The target is a DUF721 domain-containing protein from Candidatus Magasanikbacteria, and the sequence used here may represent one domain of it.

Target sequence: MNSMLDILNSRQNQSALVRGVTAAMIVTAANEILLKRFGKEILEHASAAYVRNETLCIACLSSIAAQEIKLIEQNFLDELNREIPRANLKKIRYLS

The site is largely helical. It runs from the target's Ser3, Met4, Leu5 and Ile7 through Gln14, Leu17, Val18, Gly20, Val21, Ala24 and Met25, and takes in a loop bearing Pro85 and Arg86. The binder is a helical miniprotein of 73 residues.

Starting binder sequence: MKARKIATIKRKMRAVHREFDAYVAARGLDVKETLDNFFAYAADDSPESRTIVDLITRMVKLIIALEDVKAEQ

Modelled complex:
Amino acid sequence: MNSMLDILNSRQNQSALVRGVTAAMIVTAANEILLKRFGKEILEHASAAYVRNETLCIACLSSIAAQEIKLIEQNFLDELNREIPRANLKKIRYLS
Amino acid sequence: MKARKIATIKRKMRAVHREFDAYVAARGLDVKETLDNFFAYAADDSPESRTIVDLITRMVKLIIALEDVKAEQ
Repeated sequence: MNSMLDILNSRQNQSALVRGVTAAMIVTAANEILLKRFGKEILEHASAAYVRNETLCIACLSSIAAQEIKLIEQNFLDELNREIPRANLKKIRYLS
Repeated sequence: MKARKIATIKRKMRAVHREFDAYVAARGLDVKETLDNFFAYAADDSPESRTIVDLITRMVKLIIALEDVKAEQ
């Protein structure tokens, strides 16, 4: 018998799932913060893509979008870490 | 630890677990495999994938909440 609770009784399985889902939650929240702070026009030029090694990776189609986000980078990270304390994000990487 | 908070979270976890297991069984899916493939479902836009992602996300949020309550003085 193969229930969700039986599988998640393993610390390894539970930890892997929590990490994966938390990463997805962080990306979603980051895109919501982009919309809130910059308006929906920014989403034509930038979107949060993934999290790796305590770094939020934002895909940017223009250097202007990257520069605008970078100007408030610490405030952005502070808000995201406040909403999802387990994120513990340290920096943003801008991908082109 | 706050025993009432823990009991409430555990009751919610049992409800989500039952809903997830029933949903997966009705579709002939394997529970372990479905959990292992979370990211594939998260990337897909079908109603089935959205339901699976929602149920898994709800469980993870409860796991985190339980850990946080247990860490309180």

All structures and binding effects described here are inferred by computation, not observed in experiments. Each candidate carries mutations in the binder and is compared with the template, the best design up to that point.

The first candidate is D21S. In the binder's first helix, Asp21 rests against the target's Ser3 and hydrogen bonds to the backbone of Met4. The mutation is predicted to be strongly deleterious. No reliable bound arrangement emerges, perhaps because serine is too short to reach that backbone.

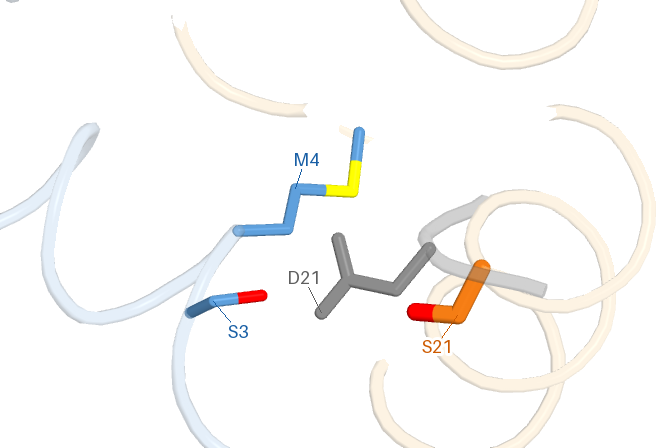
D21S beside the target's Ser3 and Met4, with the old side chain in gray, the new one in orange and target residues in blue. In every panel, a dashed line is a polar contact in that particular model; the description keeps to bonds found in a majority of the models.

E67P alters the third helix, where Glu67 forms a salt bridge with the target's Arg86. It is predicted to diminish binding sharply, and the binder's placement becomes uncertain. Proline removes the charge and lacks the backbone NH used in helical hydrogen bonding, and either could be responsible.

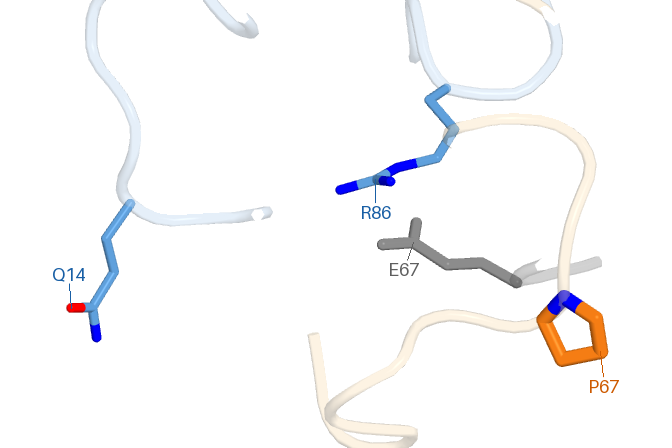
E67P with the target's Gln14 and Arg86.

V31I adds one carbon to a second-helix side chain that lies against the target's Met4 and Ile7. The predicted effect is neutral. Isoleucine keeps these contacts and also reaches the target's Ser3, so there seems to be room for it but little to gain. The template keeps valine.

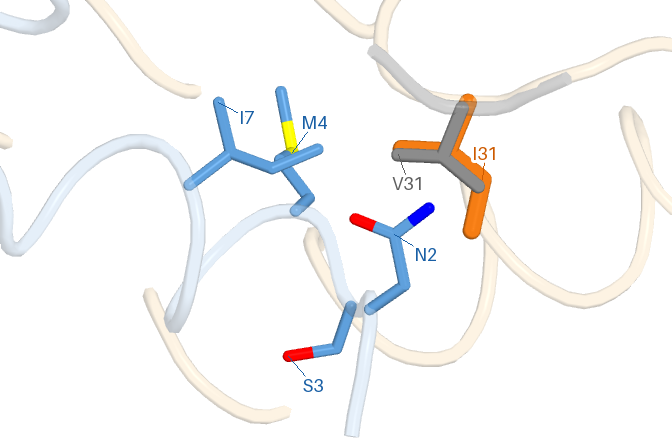
V31I with the target's Asn2, Ser3, Met4 and Ile7.

The next candidate combines V31H and L35V. The binder's Val31 and Leu35 both cover the target's Met4 and Ile7. Together the mutations are predicted to be highly deleterious, leaving no dependable model of the complex. A polar ring at one position and a shorter side chain at the other may spoil this hydrophobic patch, though their effects cannot be separated.

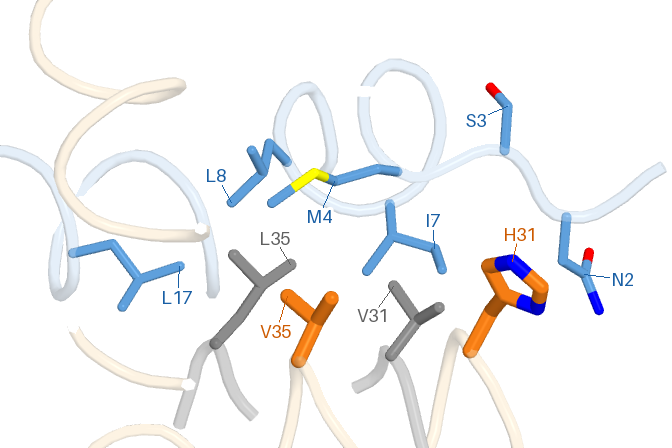
V31H and L35V near the target's Met4, Ile7, Leu8 and Leu17.

I64V trims Ile64, which touches the target's Val18 and Arg86 from the third helix. This is predicted to be neutral, and it is not adopted. Valine stays against Arg86 but no longer reaches Val18, suggesting that the latter contact contributes little.

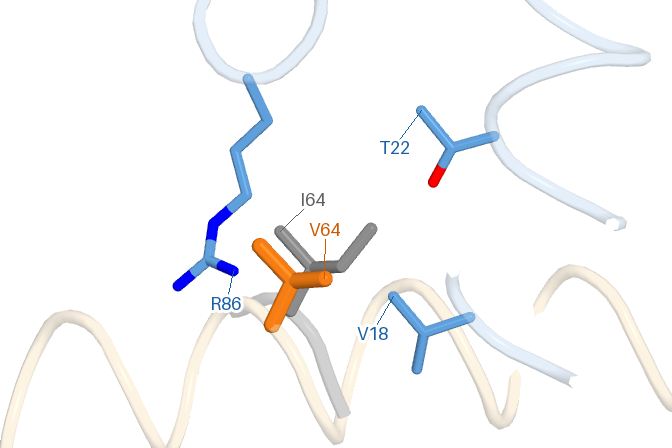
I64V with the target's Val18, Thr22 and Arg86.

K32R and D68A come together. The binder's Lys32 lies along the target's Ile7, while Asp68 is salt-bridged to the target's Arg86. The pair is predicted to diminish binding greatly, and the docking becomes unreliable. Loss of the carboxylate is a plausible cause, but the bulkier tip of arginine could also contribute.

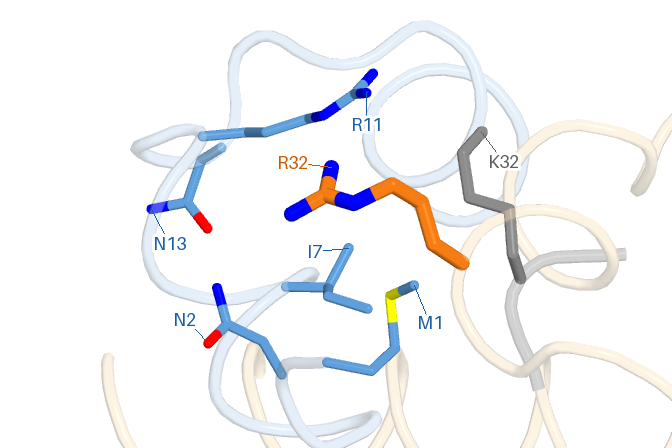
K32R near the target's Asn2, Ile7, Arg11 and Asn13.

E67D shortens the glutamate that pairs with the target's Arg86 while preserving its charge. The mutation is predicted to be strongly deleterious. Aspartate only grazes Arg86, and the binder's Asp68 loses its salt bridge too, although His17 gains contact with the target's Ser3. Reach appears to matter here along with charge.

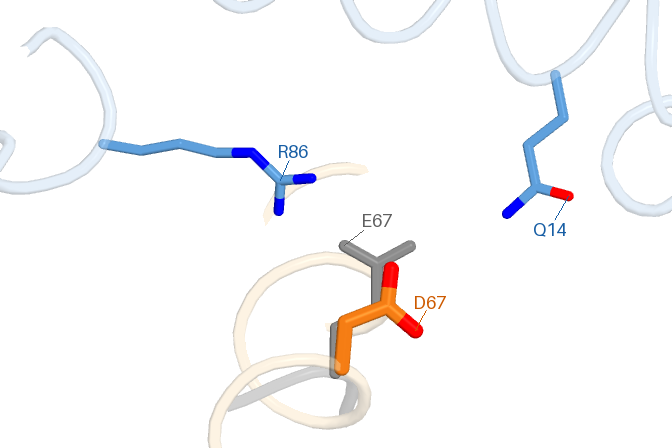
E67D with the target's Gln14 and Arg86.

Next come F39P and K70E. The binder's Phe39 sits against the target's Gly20, whereas Lys70 has no lasting contact with the target. This candidate is predicted to boost binding, and it becomes the template. Neither new residue touches the target consistently, so contacts do not explain the gain. Proline might reshape the second helix, or the charge reversal might suit the nearby positive Arg86 of the target, but neither mutation can be credited alone.

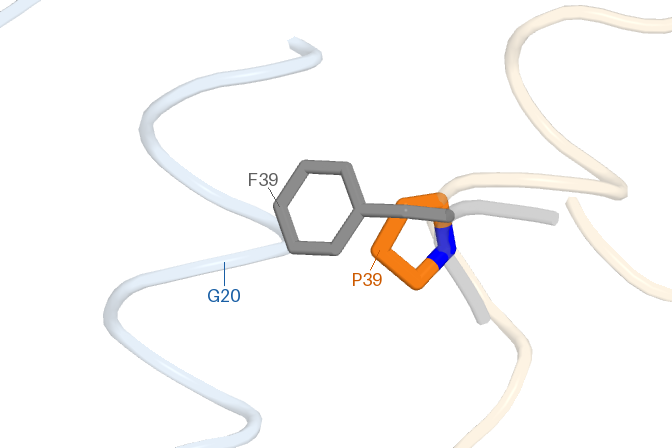
F39P with the target's Gly20.

V60L enlarges a third-helix residue nestled among the target's Leu17, Val18 and Val21. It is predicted to be severely deleterious, with no well-defined binding position remaining. The pocket probably fits valine closely, and a longer side chain that branches farther out may hold the helices apart.

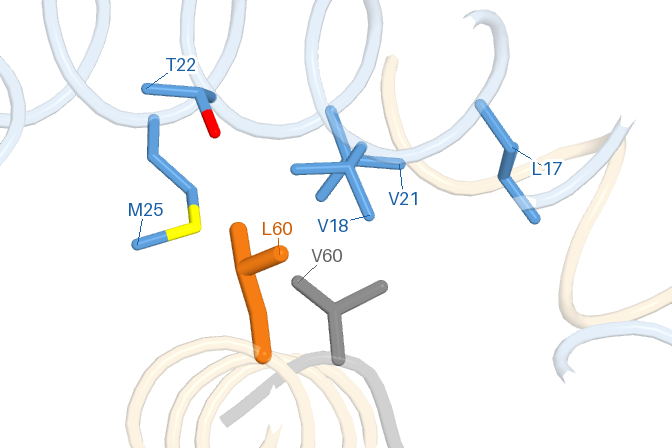
V60L among the target's Leu17, Val18, Val21, Thr22 and Met25.

The following candidate pairs L35T with I63Y. The binder's Leu35 covers the target's Met4 and Ile7, and Ile63 meets the target's Gln14 and Val18. Binding is predicted to diminish steeply, and the complex cannot be modelled with assurance. Threonine offers less hydrophobic surface and tyrosine demands more space, so either or both may be at fault.

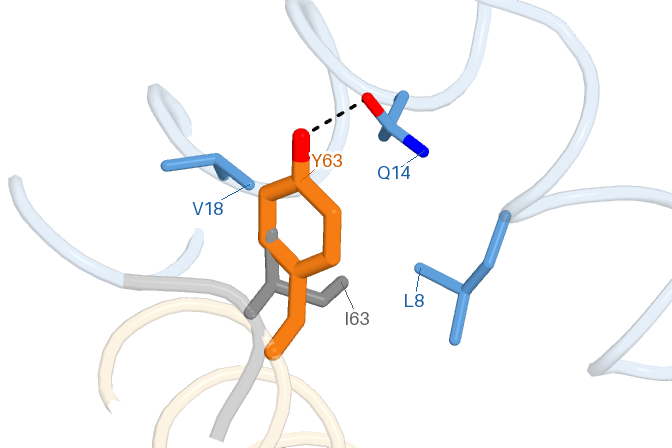
I63Y with the target's Leu8, Gln14 and Val18.

H17S replaces a first-helix histidine that leans on the target's Met4 and Leu5. The mutation is predicted to be beneficial and joins the template. Ser17 touches Leu5 and hydrogen bonds to its backbone. The binder's Met13, Arg14 and Met59 now also meet Leu5, while Val31 loses a contact with the target's Ser3. Removing the ring probably lets Leu5 settle closer to the binder, with the small hydroxyl supplying a polar anchor.

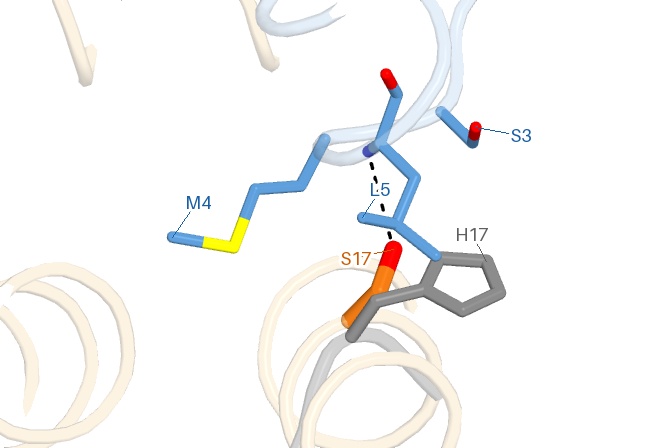
H17S with the target's Ser3, Met4 and Leu5.

M13W changes the methionine that now touches the target's Leu5. It is predicted to diminish binding substantially. Tryptophan still meets Leu5, but the binder's Met59, Lys61 and Ile63 lose contact with the target's Leu5, Met25 and Gln14, respectively. The large, rigid ring may wedge the target away from the third helix.

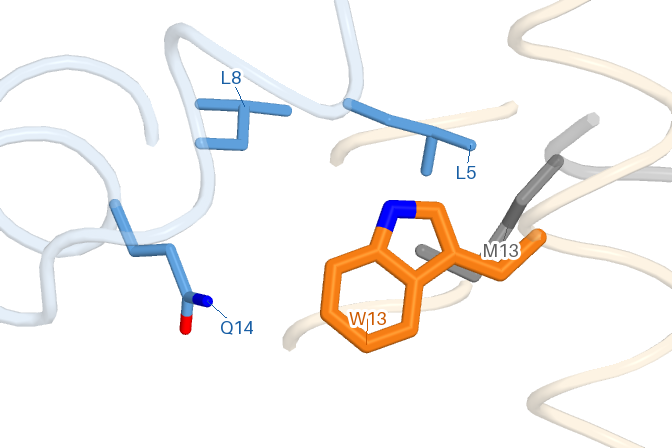
M13W with the target's Leu5, Leu8 and Gln14.

I64E puts an acid in place of the isoleucine beside the target's Val18 and Arg86. The predicted result is neutral, so isoleucine stays. Glutamate retains those contacts and adds a salt bridge to Arg86. Elsewhere the binder gains contacts with the target's Leu8, Ala24 and Met25, while its Phe38, Ile56 and Thr57 let go of the target's Gly20, Leu17 and Val21. These shifts may cancel out, and an arginine already paired with Glu67 and Asp68 may gain little from another acid.

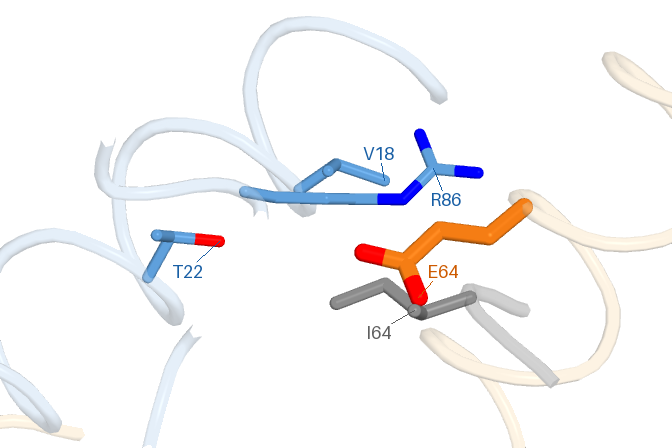
I64E with the target's Val18, Thr22 and Arg86.

M13Q and D21N are tried together. The binder's Met13 touches the target's Leu5, and Asp21 meets the target's Ser3 and the backbone of Met4. The combination is predicted to be neutral and is not carried forward. Gln13 still touches Leu5, and Asn21 preserves both the Ser3 contact and the hydrogen bond. Each resembles its predecessor in size, which suggests that geometry counts for more than charge at position 21.

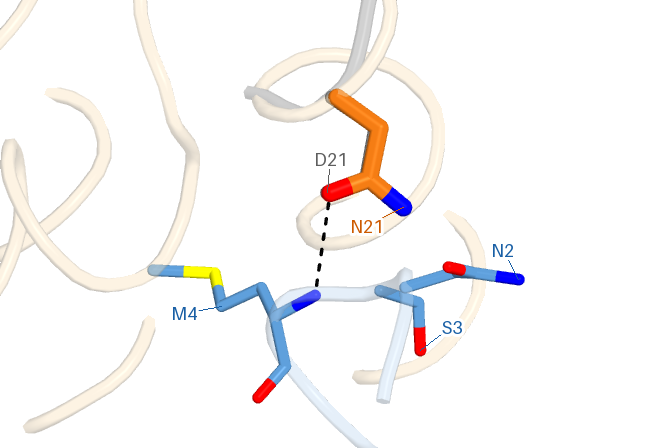
D21N with the target's Asn2, Ser3 and Met4.

I56A cuts back a third-helix side chain that contacts the target's Leu17. It is predicted to boost binding, and the template takes it up. Alanine only brushes the target's Met4, Leu17 and Val21, but the binder's Leu35 and Phe38 now reach Leu17, and Ile64 reaches the target's Pro85. In exchange, Lys61 leaves the target's Met25, and Ile63 and Ile64 leave its Val18. The freed space probably allows Leu17 to sit more snugly against the binder's second helix.

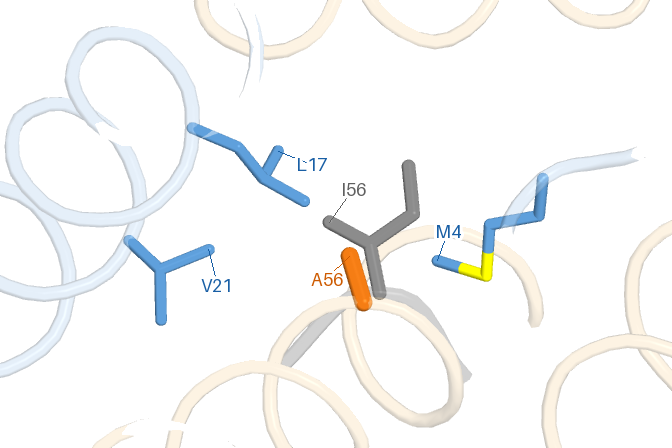
I56A with the target's Met4, Leu17 and Val21.

I63W replaces the isoleucine lying against the target's Gln14. This mutation is predicted to be strongly deleterious. Tryptophan keeps the contact and even hydrogen bonds to Gln14, but the binder's Phe38 and Ile64 lose the target's Ala24 and Pro85. Its bulk probably disturbs the wider fit, an interpretation consistent with the earlier candidate containing tyrosine here.

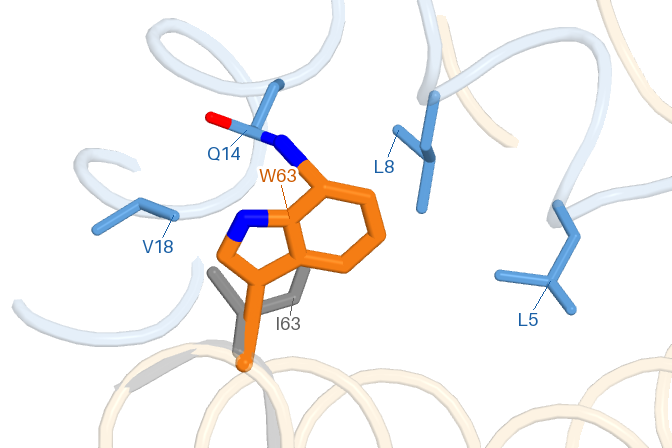
I63W with the target's Leu5, Leu8, Gln14 and Val18.

D21Q and D68N turn two binder acids into amides. Asp21 touches the target's Ser3 and bonds to the backbone of Met4, while Asp68 pairs with the target's Arg86. The candidate is predicted to be deleterious. Gln21 remains beside Ser3 but loses the hydrogen bond, Asn68 makes no persistent contact, and Ile64 slips off the target's Pro85. Glutamine may be too long for the backbone bond, and asparagine cannot form a salt bridge. How the cost divides between them is unknown.

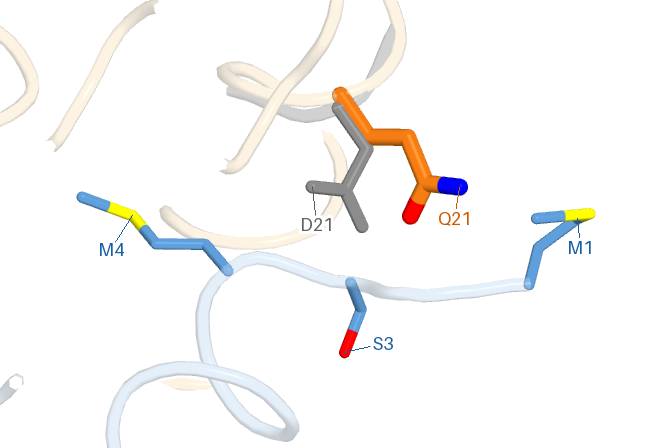
D21Q with the target's Met1, Ser3 and Met4.

V31I returns on the current template, where Val31 still touches the target's Met4 and Ile7. It is again predicted to be neutral, and valine is retained. As before, isoleucine adds a contact with the target's Ser3, suggesting that this position accepts either branched side chain.

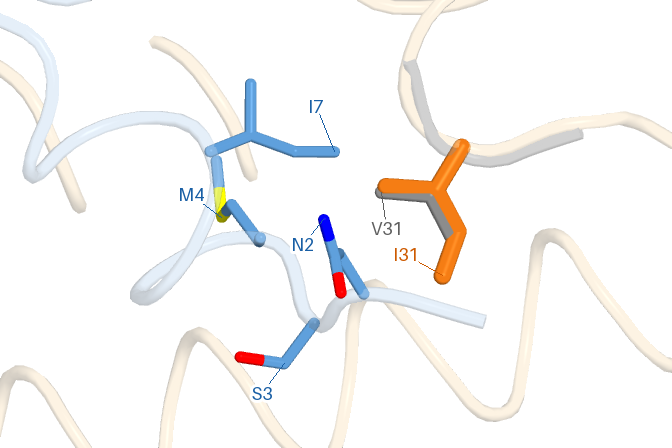
V31I with the target's Asn2, Ser3, Met4 and Ile7.

L35W enlarges the leucine that now spans the target's Met4, Ile7 and Leu17. Binding is predicted to diminish markedly. Tryptophan touches the same residues, and the binder's Met59 and Ile63 gain the target's Leu8 and Val18. However, Val31, Phe38 and Thr57 lose the target's Met4, Leu17 and Val21, respectively. The ring seems to keep its own contacts at the expense of the surrounding fit.

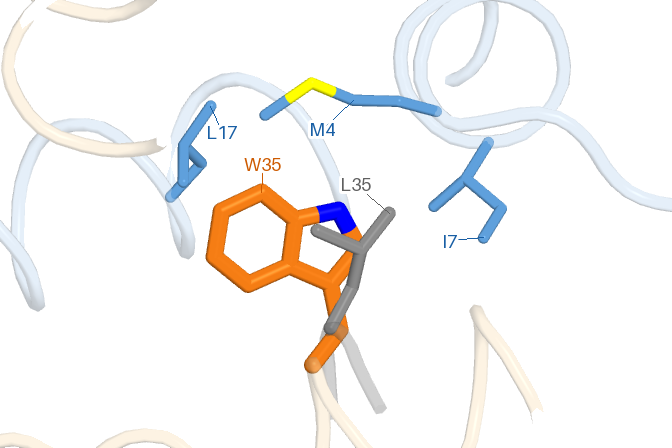
L35W with the target's Met4, Ile7 and Leu17.

The best design overall is therefore the template carrying H17S, F39P, I56A and K70E. It is predicted to bind far better than the starting design, and its interface is modelled with confidence.

Final binder sequence: MKARKIATIKRKMRAVSREFDAYVAARGLDVKETLDNFPAYAADDSPESRTIVDLATRMVKLIIALEDVEAEQ

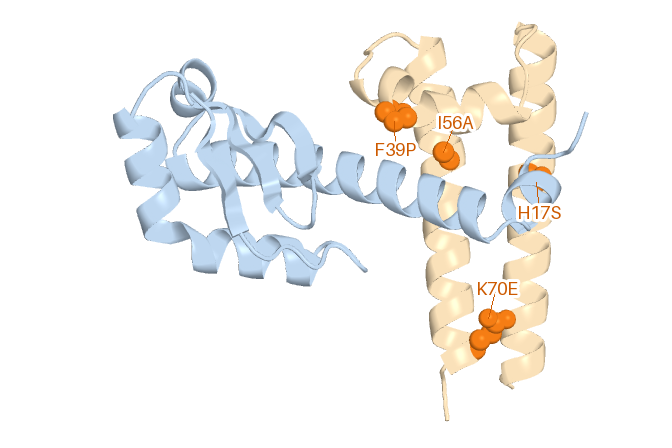
The final complex, with the target in pale blue, the binder in pale orange and side chains that differ from the start as orange spheres.

The predictions favor a closely fitted hydrophobic center. The binder's Phe20, Val31, Leu35 and Met59 surround the target's Met4, while Phe38 and Val60 cover the helix bearing the target's Leu17 and Val21. Valine is preferred over leucine at position 60, leucine is the best residue tried at 35, and either valine or isoleucine serves at 31. Small side chains are favored at 17 and 56, apparently because they let neighboring residues close around the target's Leu5 and Leu17. Pro39 and Glu70 are supported only as a pair.

Polar anchors flank this center. At the target's N-terminal end, the models favor serine at binder position 17 and aspartate, or probably asparagine, at 21 for hydrogen bonds to the backbone. The target's Arg86 is best met by a full-length glutamate at 67 and probably an acid at 68, although position 68 is only ever changed alongside another. Position 64 tolerates isoleucine, valine or glutamate. The predictions argue against shortening the side chains at 21 and 67, placing proline at 67, or putting tryptophan at 13, 35 or 63, where it seems to disturb the fit of the rest of the interface.